Interviewer: The target is a xylose isomerase-like TIM barrel domain-containing protein from Halobacteria.

Target sequence: MRDYDVAVQTVVYQDYDLDGLLAELAETPVDTVELWGAHLSPADDEAAIEAGEAALAEAGVSICGYGVADLEGTEEAEAHVAFADRLGADYVTVNYPPARDDITEALCGLGETYGVDVAIHNYSSVHHDDLDAVFSSVADVRDVLARHDHPRLGVCVDTGHFLVMDESPEEAVPALGERIRAVHLKDTSEAEIEDAPGAGVLDLREFVGLLDEHATLAQPLVVEYELDEDVTAELVEAYGRIRAAMA

Starting minibinder: MRRLRLLREALRRLSRRYHQRFRAFLRANGGRGSNAAFREMRQEYREARRELREELRQARDEQR

Structure prediction before any mutation:
Amino acid sequence: MRDYDVAVQTVVYQDYDLDGLLAELAETPVDTVELWGAHLSPADDEAAIEAGEAALAEAGVSICGYGVADLEGTEEAEAHVAFADRLGADYVTVNYPPARDDITEALCGLGETYGVDVAIHNYSSVHHDDLDAVFSSVADVRDVLARHDHPRLGVCVDTGHFLVMDESPEEAVPALGERIRAVHLKDTSEAEIEDAPGAGVLDLREFVGLLDEHATLAQPLVVEYELDEDVTAELVEAYGRIRAAMA
Amino acid sequence: MRRLRLLREALRRLSRRYHQRFRAFLRANGGRGSNAAFREMRQEYREARRELREELRQARDEQR
């Protein structure tokens, strides 16, 4: 079993500003993030971006990725891909309508230009009412990836959103295979729609084993959830469950 | 059983409604999430979610 690093999507700390979430992370074994645009954005002024970069560096926090960027057009796509490159991220996670092949083609070119992987992120009915306007199934993702065979284009598998759609994350891994460039580990339970990995129905050991067998993932497993309280304690618990699943 | 299913569906609809509002707000405000108005909207969502989760917990306990 491969020993993946464990990171967190900063959306877990959606009620914190950047300095606050960095202080919380200092209490955990997690020192790598996928950075959410609400915490630092290409639309922020330069002084704010520089301050954010300095705060991350001072805290010793690495940035594996940036996202999820919701795209409405090709010009907007460059701002986000370039920003991921500026941050030193290895990938950018994106969301846009699957039928927009013009956006997909632009993302392939941008990923090549900036040296950043572009990972399509799947969503579900708990975030979007028009499921034709987002990637909501394994088939949606597979079909776009088949039409666009580019080395920089892949998928970010969000296990929680697949589970919400009654899609199997365990079936998604072999279906998407070496096109998997990022993973958002998220669970679902009767108590929490977007629960911490291992607290719900996701079989962590089986999922990680399938990644090891079918994918060539070179990125951390990124923890994501939406909980009201004790988010740092839940991160520590999720970290332990993921480490145990890899042992 | 029927009540549990209806409560879970209500929770999913609540999430969908608020995440659409969050995206629209962030897009209109340059992606910034540290705005007081955004935090108030998030608090409104969390309070509504907490109420439904409590109803769901009670329904589960009654079914046992």

Designer: However plausible they seem, these structures and binding effects are computed, not measured.

Interviewer: Round one puts G33→L into the starting binder, at a loop glycine that grazes target A38. What happens?

Designer: It is predicted to bind much worse, so the start remains our template, the best design so far. Leucine rests against A38, but binder R27 loses its links to target D70 and E76. The loop may need glycine's flexibility.

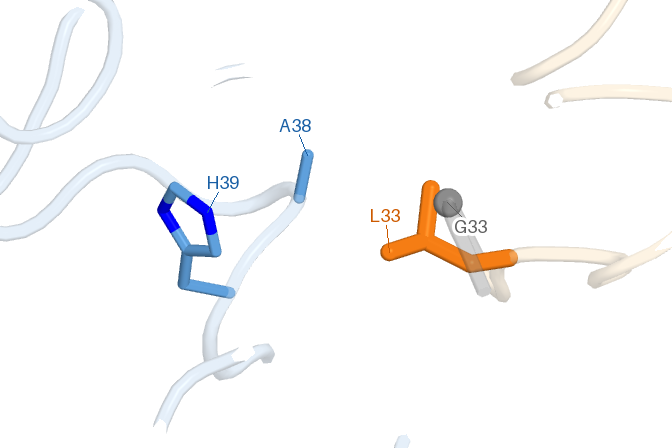
G33→L near target A38 and H39, with the old binder overlaid on the new pose, the old side chain gray, the new orange and target residues blue. Here and below, any dashes link polar atoms that lie close in one sampled model; a bond that most other predictions lack is treated as absent in the text.

Interviewer: What about R12→W/G33→L/R60→V? In the template, R12 touches target V126 and I193 and hydrogen-bonds to V164's backbone, while R60 forms a salt bridge with target E190.

Designer: The combination is computed to be unfavorable. Tryptophan contacts the same three residues without the hydrogen bond, valine meets E190 without a complementary charge, and leucine again lies against target A38. The setback is smaller than with G33→L alone, though the contacts don't establish why.

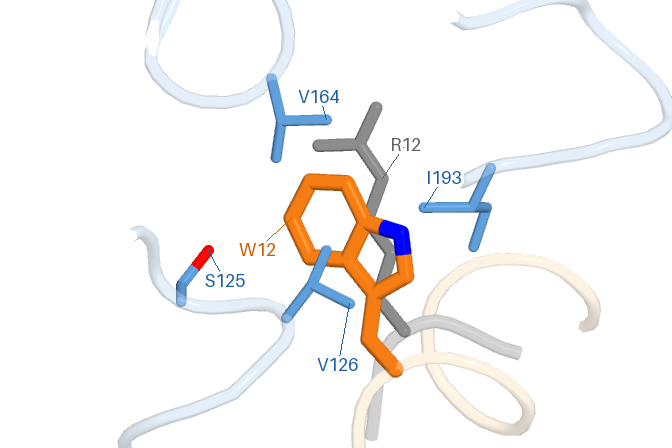
R12→W among target S125, V126, V164 and I193.

Interviewer: Next is R8→I/R12→Y/R53→P. R8 skims target E190, and R53, in the second helix, pairs with target E192 and D228.

Designer: This is expected to be a weaker binder. Tyrosine loses the hydrogen bond to target V164, and neither isoleucine nor proline keeps a steady contact. Lost salt bridges and a proline-strained helix are plausible causes, but no mutation is isolated.

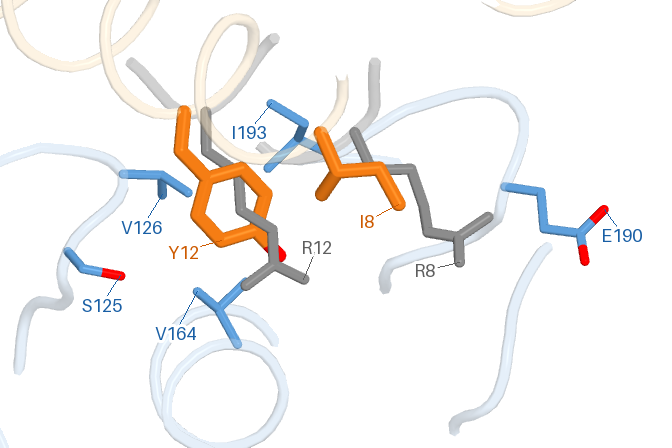
R12→Y and R8→I with target S125, V126, V164, E190 and I193.

Interviewer: And R60→Q alone, at the second-helix partner of target E190?

Designer: It is predicted to destabilize the complex. Glutamine hardly reaches E190, and binder R53 loses its salt bridge to target D228. That suggests a long, positive side chain is useful here.

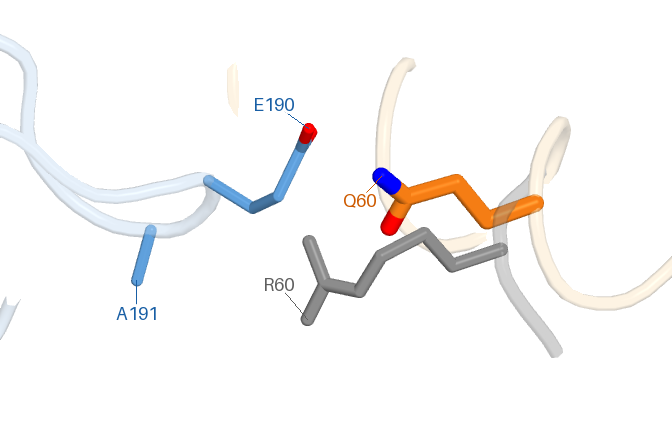
R60→Q beside target E190 and A191.

Interviewer: R42, also in the second helix, lies against target Q14 and hydrogen-bonds to it. How does R42→Y fare?

Designer: Binding is predicted to be much worse. The variant cannot be placed reliably on the target, so its contacts are unknown. A rigid, neutral ring may be a poor substitute for arginine near the target's acidic D15 and D228.

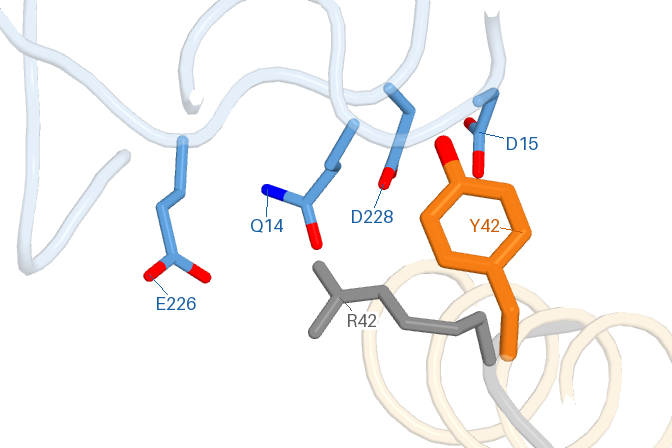
R42→Y overlaid on the earlier design's pose, with target Q14, D15, E226 and D228.

Interviewer: Take R12→Q/R32→H/R53→K. The new position is R32, a loop residue paired with target D44.

Designer: Predicted binding is about the same, and the template stays. Glutamine keeps only target I193, histidine sits against target L40 and D44, and lysine preserves both of R53's salt bridges. These arginines seem replaceable, although gains and losses could be cancelling.

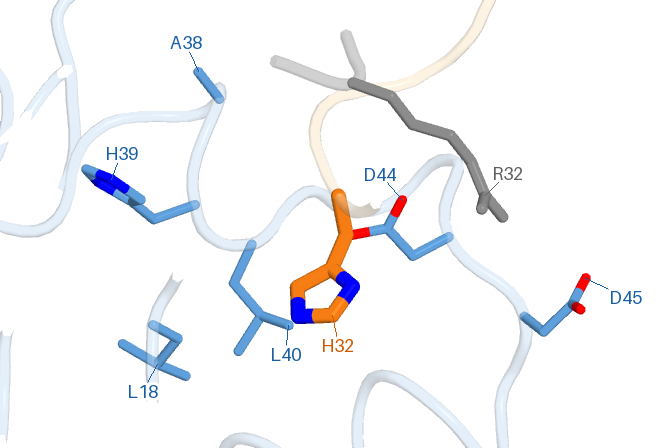
R32→H with target A38, H39, L40, D44 and D45.

Interviewer: What does Q20→P do? That first-helix glutamine hydrogen-bonds to target D129.

Designer: It is computed to be strongly unfavorable. Proline only brushes target H127, and the neighboring binder H19 loses its hydrogen bond to that residue. Proline lacks the backbone hydrogen a helix relies on, so it probably distorts this stretch.

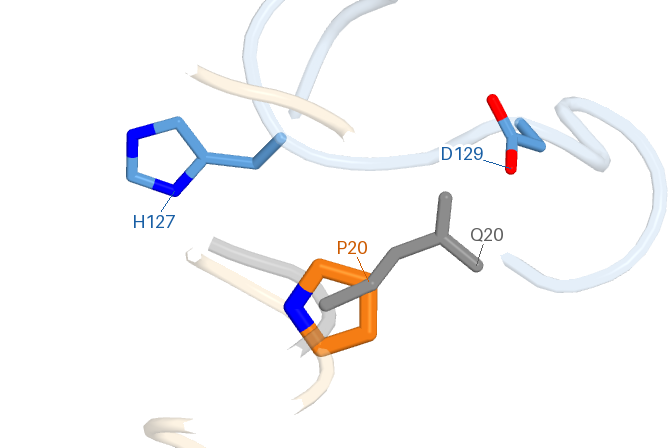
Q20→P near target H127 and D129.

Interviewer: And R32→Q by itself, at the loop's salt bridge to target D44?

Designer: It is expected to bind about as well as the template and isn't kept. Glutamine still touches D44 and hydrogen-bonds to it through the backbone, so the charge appears dispensable.

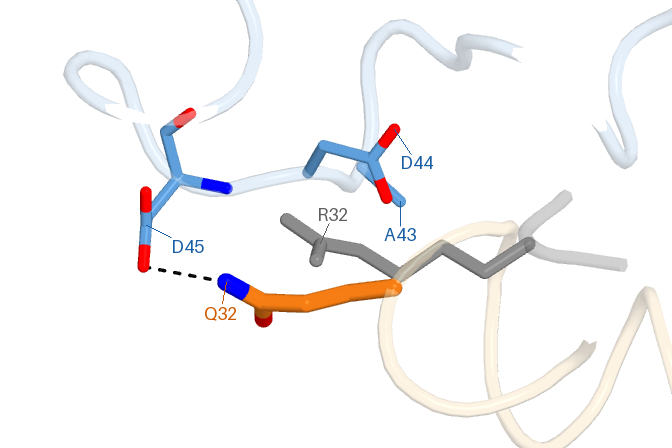
R32→Q near target A43, D44 and D45, with the old binder overlaid on the new pose.

Interviewer: Now R16→H/H19→K/R46→Y. R16 lies along the target's S125 to D129 loop, H19 hydrogen-bonds to target H127 and E226, and R46 bridges target D15 and D228.

Designer: Together they are predicted to destabilize the complex severely. No trustworthy bound arrangement emerges. Replacing three well-connected residues probably removes too much anchoring, but I can't say which matters most.

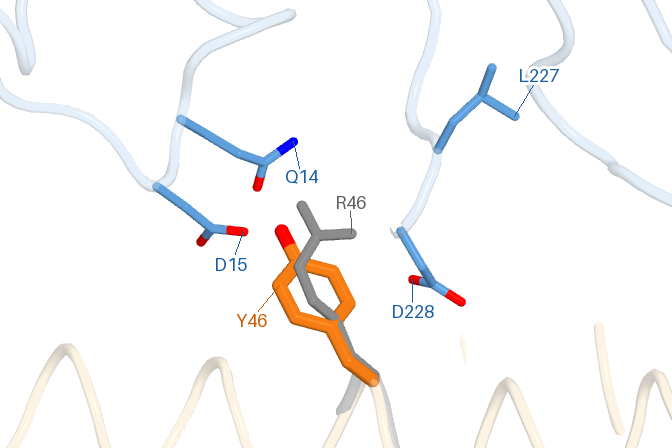
R46→Y overlaid on the earlier design's pose, with target Q14, D15, L227 and D228.

Interviewer: How about R16→A/G30→K/R49→H? Loop residue G30 lightly touches target S41 and A43, while R49 engages target D228 and the backbone of E226.

Designer: That variant is predicted to bind worse. Alanine retains only a backbone hydrogen bond with target V126, lysine scarcely meets A43, and histidine hydrogen-bonds to D228 in place of a salt bridge. Losing R16's reach along the target loop is a likely contributor, though untested alone.

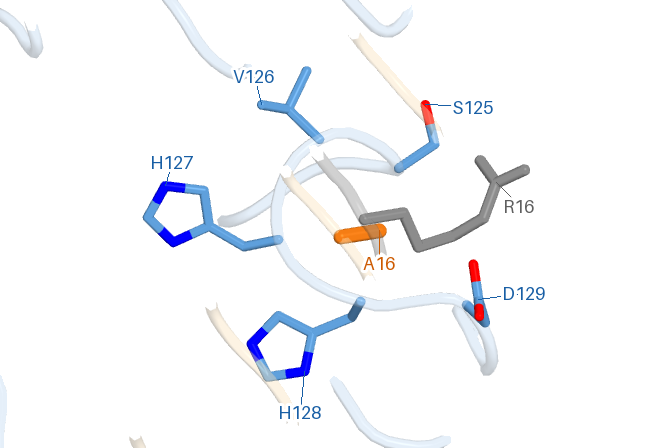
R16→A against target residues S125 through D129.

Interviewer: Q20→V returns to the glutamine bonded to target D129. What is the result?

Designer: It is predicted to stabilize the complex and becomes the template. Valine makes only glancing contact with target H127 and D129, so the contacts don't explain the gain. The glutamine's hydrogen bond looks expendable, which supports helix distortion as the trouble with proline.

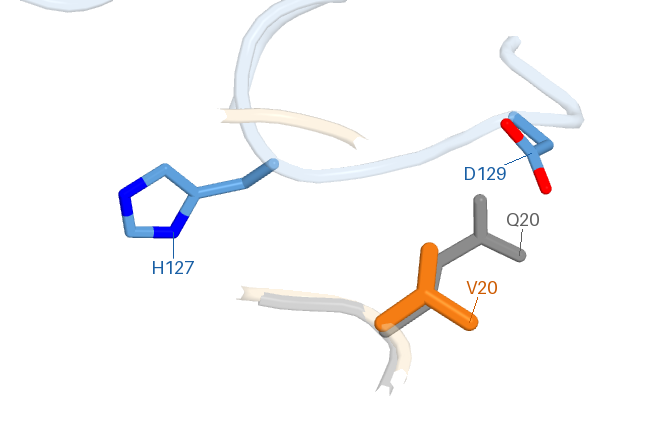
Q20→V near target H127 and D129.

Interviewer: On that template comes F22→R/N35→L/F38→H. F22 in the first helix and N35 in the second have no lasting target contact, while F38 leans on target W36.

Designer: This is expected to be a stronger binder, and all three mutations carry forward. Arginine forms a salt bridge with target E226, hydrogen-bonds to Q14 and lies against W36. Leucine covers target Y16 and D17, and histidine keeps W36 while bonding to Q14's backbone. Binder Y18 and L26 also pick up Q14 and W36, respectively. The gain probably comes from engaging this patch more fully, though no single mutation can claim it.

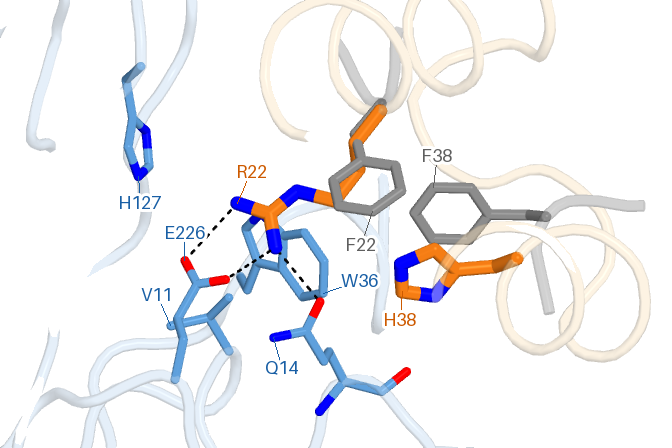
F22→R and F38→H with target V11, Q14, W36, H127 and E226.

Interviewer: In this template, second-helix R39 hydrogen-bonds to the backbone of target D15. What about R39→Q?

Designer: It is computed to be roughly neutral, so R39 stays. Glutamine bonds to the backbone of target Q14 instead, and binder L35 loses touch with target D17. One hydrogen bond may simply replace another.

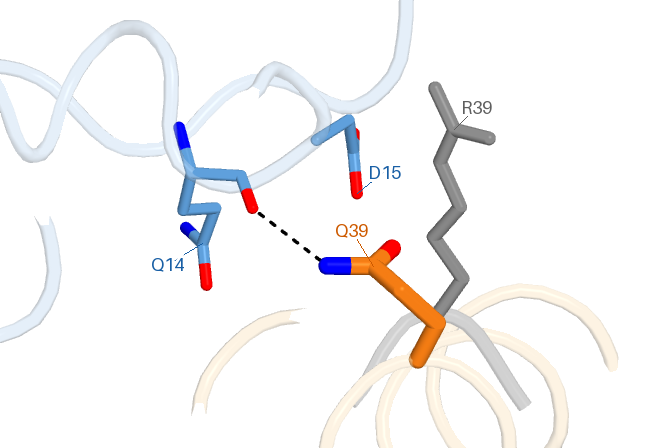
R39→Q beside target Q14 and D15.

Interviewer: And A10→E, at a first-helix alanine with no steady target contact?

Designer: Predicted binding is essentially unchanged, and the template stands. Glutamate finds no partner either, which probably explains why the added charge is tolerated.

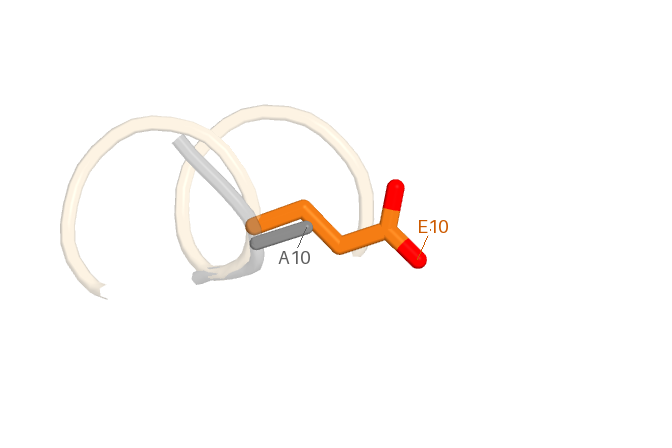
A10→E, with no target residue close enough to be drawn.

Interviewer: Consider R27→T/R49→S/R53→Q. First-helix R27 engages target D70, E72 and E76. R49 now pairs with target E192 and D228, and R53 with E192 and the backbone of A191.

Designer: The variant is expected to bind about equally well and isn't adopted. Threonine and serine make no steady contacts, and glutamine keeps only the A191 bond. The contacts don't explain this tolerance, though salt bridges exposed to water often contribute little.

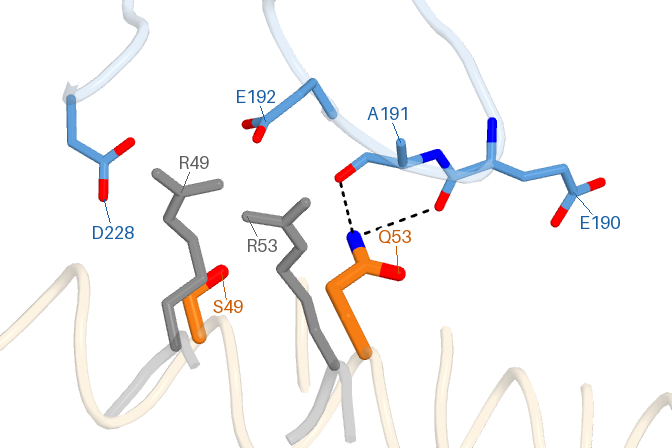
R53→Q and R49→S with target E190, A191, E192 and D228.

Interviewer: Which design comes out best overall?

Designer: The one carrying Q20→V/F22→R/N35→L/F38→H, which is predicted to bind better than the start.

Its sequence: MRRLRLLREALRRLSRRYHVRRRAFLRANGGRGSLAAHREMRQEYREARRELREELRQARDEQR

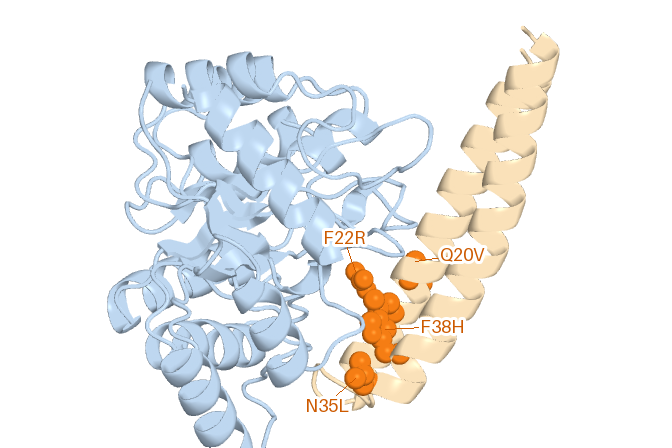
The whole final complex, with the target pale blue, the binder pale orange and side chains that differ from the start as orange spheres.

Interviewer: So what does this target want from a binder?

Designer: The predictions favor two intact helices presenting positive and hydrogen-bonding side chains to acidic loops. Binder R16, H19 and R23 line the target's S125 to D129 loop, R42 and R46 meet target D15 and D228, and R60 reaches target E190. Of these, single mutations support arginine at 42 and 60.

They also favor valine at binder position 20 and, as a group, arginine at 22, leucine at 35 and histidine at 38, combining polar bonds with close packing around target Q14, Y16, W36 and E226. Charge seems less important at binder positions 12, 27, 32, 39, 49 and 53.

They argue against helical prolines, leucine in place of loop glycine 33 and tyrosine at 42. Aromatics at 12 and shorter side chains at 16 also look doubtful, though that evidence comes only from combined mutations.